Researcher: The target is an HNH endonuclease from Aeromicrobium, possibly just one domain of it, and the binder is a nanobody, numbered sequentially along its chain.

Target: MSTTSRFSEETRAVILARAGYCCELCGRSSRIWSGWSVHHRRPARMGGDRRPETRGAANGVLLCGSGVDGCHGWIESHPAEARGKGLILRRDEIPAEVVVELKRGAVLLDDRGGFELAA

Starting nanobody: EVQLLESGGGLVQPGGSLRLSCAASGRTFGRFPMGWFRQAPGKGREFVATIVLSSGSAYYGDSVKGRFTISRDNSKNTAYLQMNSLRAEDTAVYYCAAAVDLGSSENSYYISFYWGQGTQVTVSS

Computed backbone of the complex, before any changes:
Amino acid sequence: MSTTSRFSEETRAVILARAGYCCELCGRSSRIWSGWSVHHRRPARMGGDRRPETRGAANGVLLCGSGVDGCHGWIESHPAEARGKGLILRRDEIPAEVVVELKRGAVLLDDRGGFELAA
Amino acid sequence: EVQLLESGGGLVQPGGSLRLSCAASGRTFGRFPMGWFRQAPGKGREFVATIVLSSGSAYYGDSVKGRFTISRDNSKNTAYLQMNSLRAEDTAVYYCAAAVDLGSSENSYYISFYWGQGTQVTVSS
């Protein structure tokens, strides 16, 4: 992955704190599940994406599993449903402006590790 | 493999203070976020605090903001949790955790979590 698309150590910590080290889609605890992913909602293409929101906390979601299991695997095998939940975004969407459906509810994420419930 | 060792728990009166330590050791090299969690009797695990070891930036759960401070000593690979103004509801087993980055793919970072065994904090008259 290009460094222009990588979440910084700071941003990863913010995403983890927001998630409470639990899967944000199903609520699964990290103490019980061995593999975990921080998923980009708006994908970075091979070669990266220079737009700053690509690296922002609103673009990241902590999920149990890898691309073949857990909630991360589910997203990969159900892209239309995942897009409907705001877990996969189009190239022109801004992550902080798109509602995502998580275990905590439908929310707008911000780039500082916060969130607001969407009405 | 990362091993985490918590220390500093104990019995303290309301209004008192304790300092917890979490020393990381093992064969994994590099920096990773470290954090504290707690589990009170009959409750689920609650996020307390996390710190970015490289920058020292700290993030807190709402129930402990203003009372608890997380810090680090990178020379010892150790995170500390200073707990002030303790209350009965702070009674819990406190767990240290590390989130070790295993690498990335096109759209994901893979993480392994490591947990300590926990240290008991009891706030009681």

Where do they meet?

Modeller: The site spans the target's helix from Glu9 to Ala17, the loop bearing Tyr21, and strand residues Trp36 to His40, where the nanobody's CDR3 pairs backbone to backbone. All structures and binding outcomes here are computer predictions, not measurements.

Researcher: Taking the starting design as the reference, should Gly35Arg in CDR1 bind worse?

Modeller: Yes, it is predicted to bind worse. Glycine only grazes the target's Tyr21. Arginine packs and hydrogen-bonds there, but the binder's Ala97 loses Tyr21 and its Phe113 loses the target's Leu62. The long side chain probably crowds its neighbours, and glycine stays.

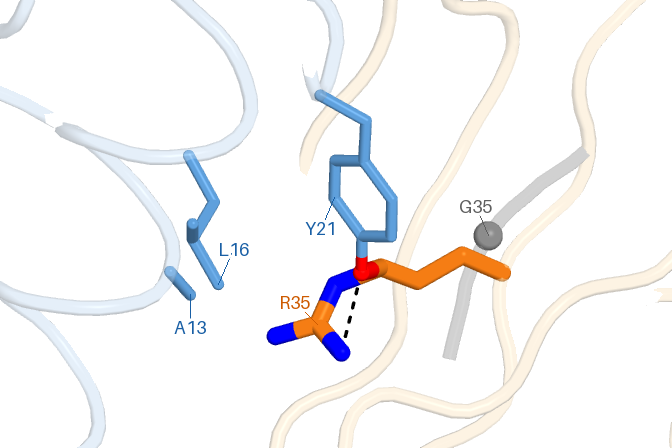
Gly35Arg beside target Ala13, Leu16 and Tyr21, with the old side chain gray, the new one orange and target residues blue. The close-ups each come from a single predicted structure, whose polar contacts are dashed; some don't hold up in repeat predictions, and the text doesn't count them.

Researcher: Is Val52Arg in CDR2 predicted to bind more strongly?

Modeller: No, more weakly. Valine packs against the target's Glu9 and Glu10. Arginine keeps that, reaches Ala13 and forms a salt bridge with Glu10, while the binder's Ile111 loses target Val38. The new charge pair may not repay the cost of fitting in arginine, so valine remains.

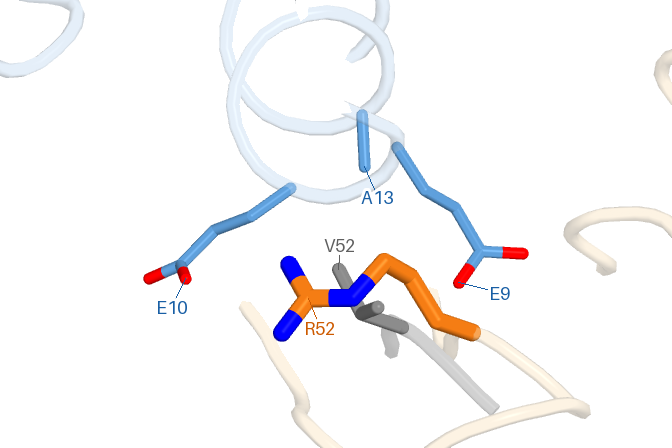
Val52Arg with target Glu9, Glu10 and Ala13.

Researcher: Gain, loss or no change from Ser54Ala in CDR2?

Modeller: No predicted change. Serine hydrogen-bonds to the target's Glu9, which alanine scarcely touches. That bond seems dispensable, perhaps because water can replace it. The reference stands.

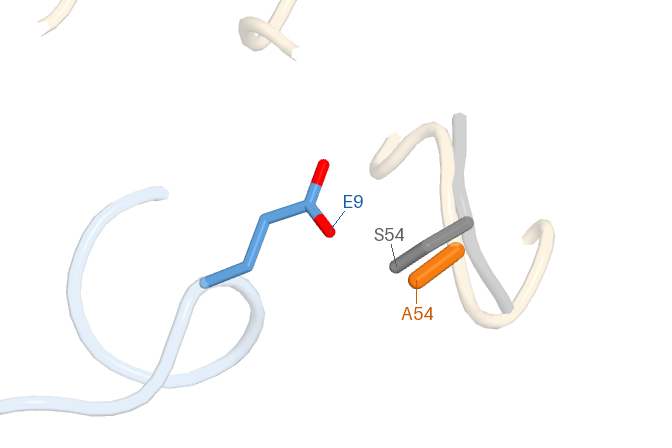
Ser54Ala next to target Glu9.

Researcher: Does Ser104Ile in CDR3 enhance binding?

Modeller: No, modelled binding is unaltered. Serine brushes the target's Met1, whereas isoleucine packs against Met1 and Arg6. The binder's Tyr109 also loses its packing against target His40, which may cancel any benefit. Serine stays.

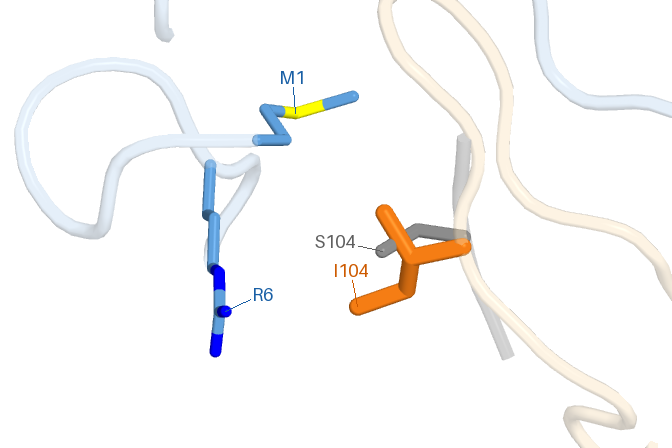
Ser104Ile with target Met1 and Arg6.

Researcher: Ile111Leu in CDR3 would impair recognition. True?

Modeller: Not true; recognition is predicted to improve, and this design becomes the reference. Both residues form a backbone hydrogen bond with the target's Trp36, but side-chain packing moves from Val38 to Leu16 and Trp36. Leucine's branching may suit this hydrophobic patch in the present setting, even though the binder's Tyr109 loses contacts with target Phe7 and His40.

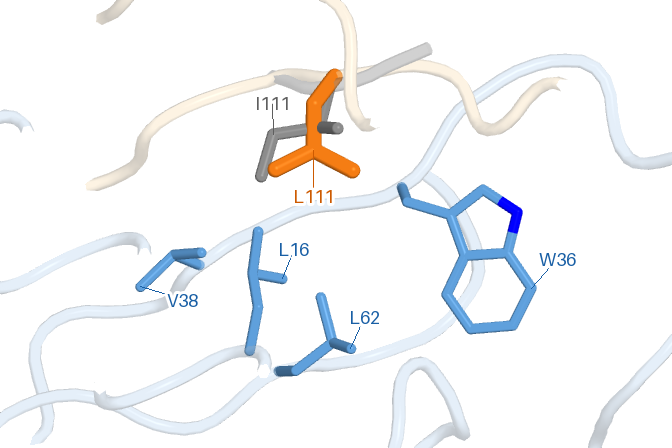
Ile111Leu among target Leu16, Trp36, Val38 and Leu62.

Researcher: Would Pro33Leu in CDR1 disrupt binding?

Modeller: No, it is expected to enhance binding, and joins Leu111 in the reference. In the preceding design, proline only skims the target's Ala13, Leu16 and Tyr21, while leucine rests against Ala13. The binder's Phe32 and Tyr59 gain packing on target Glu9 and Glu10, respectively, though its Arg31 and Ala99 lose contacts. Better hydrophobic fit and a freer backbone could both contribute.

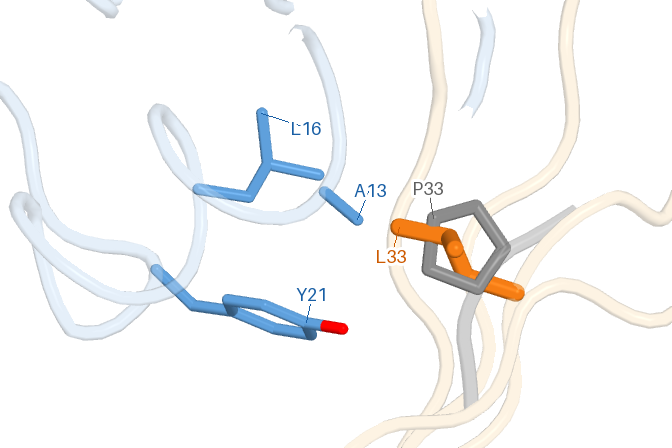
Pro33Leu facing target Ala13, Leu16 and Tyr21.

Researcher: Should the reversal, Leu111Ile, bind worse than this reference?

Modeller: No, it should bind about the same. With Leu33 present, either residue packs against the target's Leu16 and keeps the backbone bond to Trp36. Leucine stays, but its earlier advantage seems to depend on context.

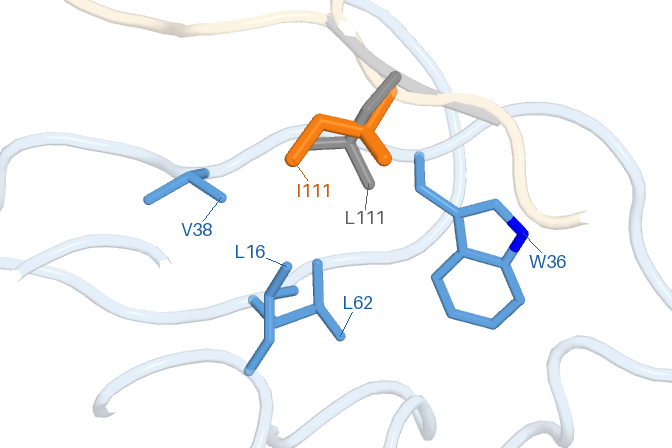
Leu111Ile among target Leu16, Trp36, Val38 and Leu62.

Researcher: Is Ser55Lys in CDR2 predicted to bind more strongly?

Modeller: No, it appears comparable. A hydrogen bond to the target's Glu10 becomes a salt bridge, and the binder's Phe32 loses target Glu9. Either polar partner seems adequate for Glu10, so serine remains.

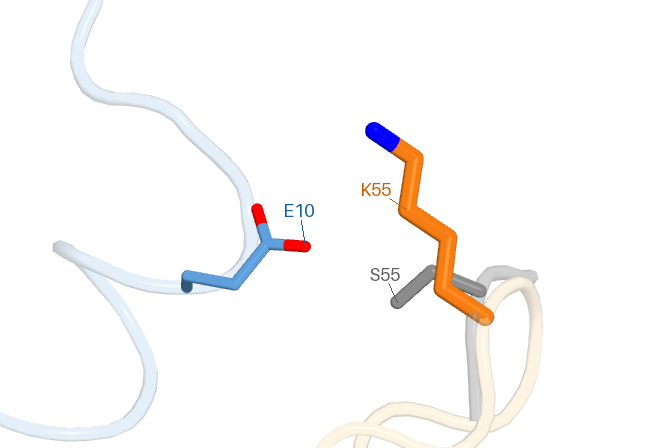
Ser55Lys beside target Glu10.

Researcher: Gain, loss or no change from Ser104Thr in CDR3?

Modeller: No change is predicted. Threonine, like serine, hardly reaches the target's Met1, and new packing between binder Leu33 and target Leu16 brings no evident benefit. The position looks tolerant, and the reference holds.

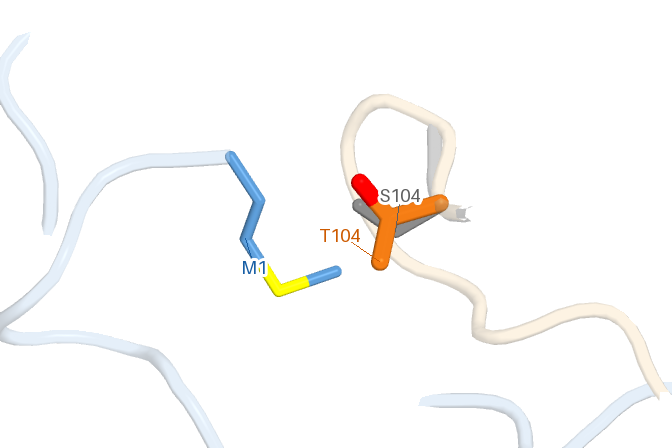
Ser104Thr near target Met1.

Researcher: Does Tyr109Asp in CDR3 enhance binding?

Modeller: Yes, it enhances predicted binding and is carried into the reference. Tyrosine packs against the target's Met1, Arg6, Phe7, Arg12, Val38 and His40. Aspartate packs only against the arginines, but adds a salt bridge to Arg6 and a hydrogen bond to His40, while retaining the bonds to the Phe7 and Val38 backbones.

The binder's Asp101 and Ser104 also engage Arg6, and its Thr50 bonds to target Tyr21, although its Tyr59 and Asn107 give up some contacts. A small acid plausibly suits this positively charged patch better than an aromatic ring.

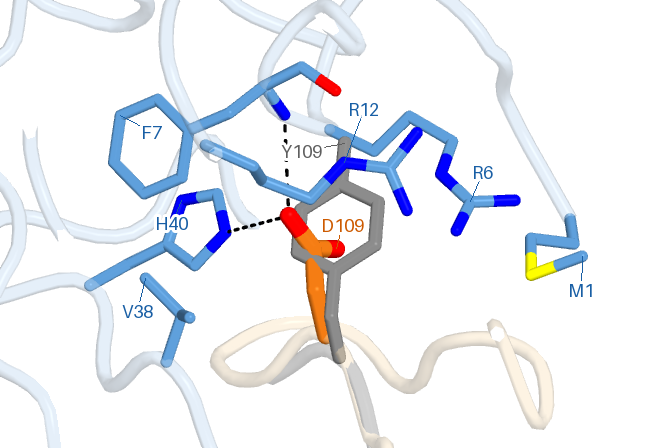
Tyr109Asp with target Met1, Arg6, Phe7, Arg12, Val38 and His40.

Researcher: Phe113Leu in CDR3 would impair recognition. True?

Modeller: Not true; modelled recognition holds steady. Phenylalanine packs against the target's Leu16, Tyr21, Ser30, Trp36 and Leu62, and leucine keeps all but the target leucines. The bond from binder Thr50 to Tyr21 goes, but so does a possibly repulsive approach between binder Arg45 and target Arg31. The reference keeps phenylalanine.

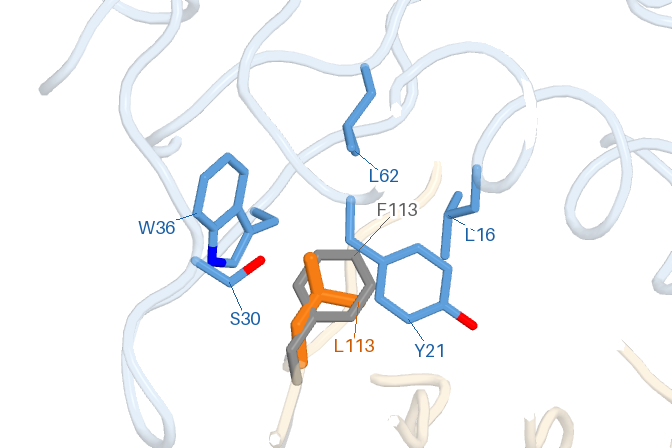
Phe113Leu amid target Leu16, Tyr21, Ser30, Trp36 and Leu62.

Researcher: Would Phe113Val disrupt binding?

Modeller: No, predicted binding looks undisturbed. Of phenylalanine's target partners, valine retains only Tyr21 and Ser30. The contacts do not explain why so much packing is dispensable, but a ring appears unnecessary. The reference is unchanged.

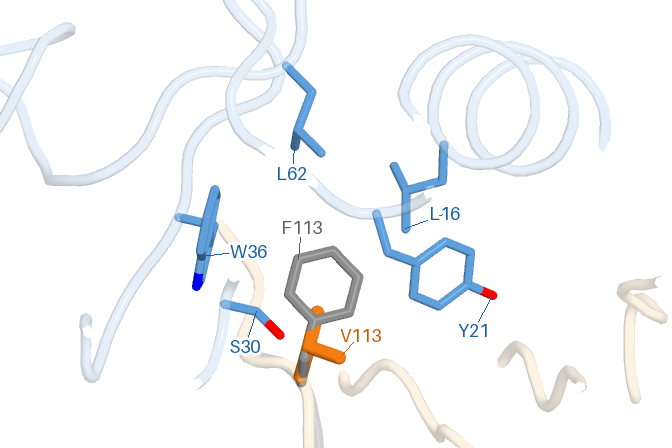
Phe113Val amid target Leu16, Tyr21, Ser30, Trp36 and Leu62.

Researcher: Should Asn107Thr in CDR3 bind worse than the reference?

Modeller: No, it should be about equal. Threonine loses asparagine's hydrogen bond to the target's Glu76 but preserves the backbone bond with His40 and packing against Pro43. Those may matter more than the side-chain bond. Asparagine stays.

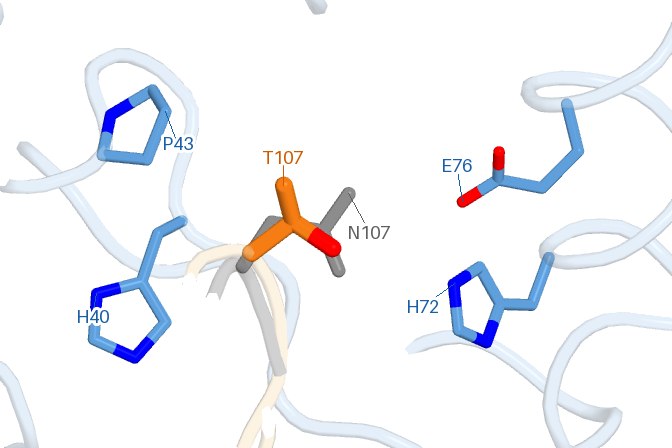
Asn107Thr with target His40, Pro43, His72 and Glu76.

Researcher: Is Tyr110Leu in CDR3 predicted to bind more strongly?

Modeller: No, it appears similar. Tyrosine lies against the target's Ser37 and Ser66, whereas leucine merely grazes Trp36 and Ser37. The binder's Asp109 loses some contacts, while its Asn107 trades target Glu76 for bonds to His40 and Ala44. The loop may be compensating, and tyrosine remains.

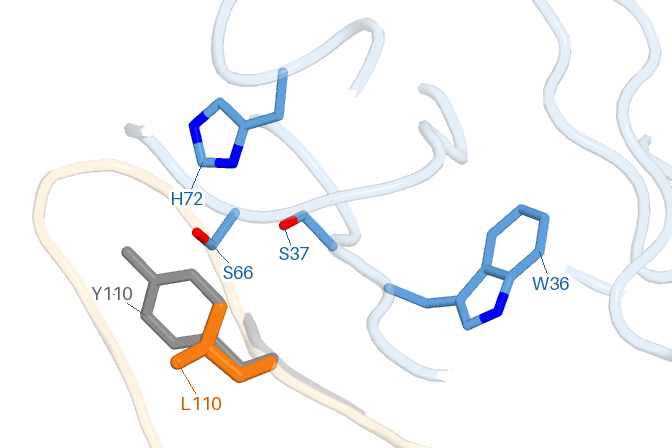
Tyr110Leu near target Trp36, Ser37, Ser66 and His72.

Researcher: Gain, loss or no change from Gly103Leu in CDR3?

Modeller: A predicted loss. Glycine lightly touches the target's Arg6, and leucine finds no lasting partner. The binder's Asp109 loses its salt bridge to Arg6, its Leu111 leaves target Leu16 and Ser37, and its Asp101 nears the like-charged target Glu9. Glycine probably permits a loop shape that leucine disturbs, and it stays.

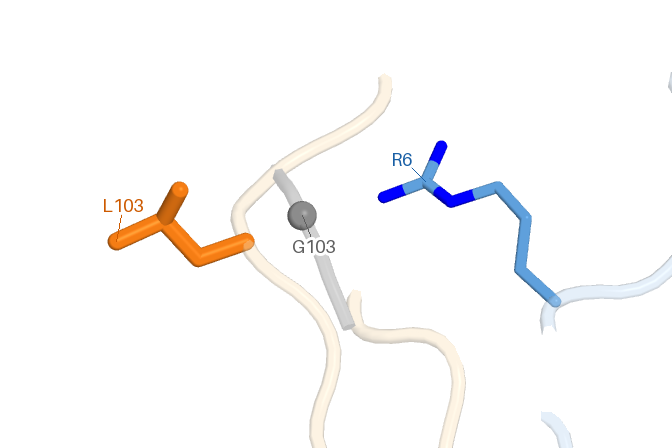
Gly103Leu beside target Arg6.

Researcher: Does Tyr59Trp in CDR2 enhance binding?

Modeller: No, computed binding is unaltered. Tyrosine covers the target's Ala13 and Val14. Tryptophan extends to Glu10, and binder Leu33 gains target Leu16 and Tyr21. The smaller ring apparently covers enough of the helix, so the reference stands.

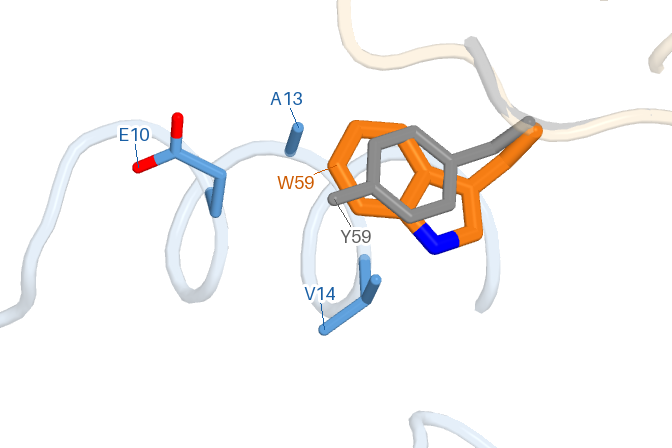
Tyr59Trp against target Glu10, Ala13 and Val14.

Researcher: Which design is best overall?

Modeller: Pro33Leu/Tyr109Asp/Ile111Leu. It is predicted to bind far better than the starting nanobody, with a confidently modelled interface.

Final nanobody: EVQLLESGGGLVQPGGSLRLSCAASGRTFGRFLMGWFRQAPGKGREFVATIVLSSGSAYYGDSVKGRFTISRDNSKNTAYLQMNSLRAEDTAVYYCAAAVDLGSSENSDYLSFYWGQGTQVTVSS

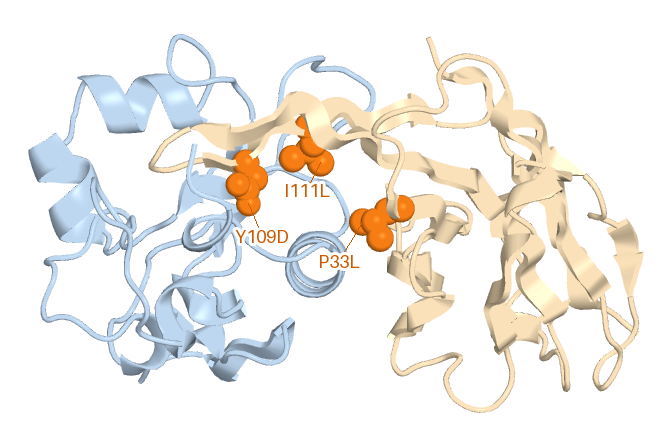
The whole final complex, with the target pale blue, the binder pale orange and side chains that differ from the start as orange spheres.

Researcher: What does this target want from a binder?

Modeller: The predictions favor an acidic patch, binder Asp109 alongside Asp101, facing the target's Arg6 and Arg12. They favor leucine at binder position 33 against target Ala13, and leucine or, in that setting, isoleucine at 111 against target Leu16. Backbone bonds from binder positions 107, 109 and 111 to target His40, Val38 and Trp36 persist through the substitutions there and look worth preserving.

Binder positions 54, 55, 59, 104, 107, 110 and 113 tolerate the replacements tried, with smaller hydrophobic residues sufficing at 113. The predictions argue against bulk in place of the binder's Gly35 or Gly103, and against arginine in place of its Val52. An added contact or salt bridge is no guarantee of benefit, especially when it displaces packing elsewhere.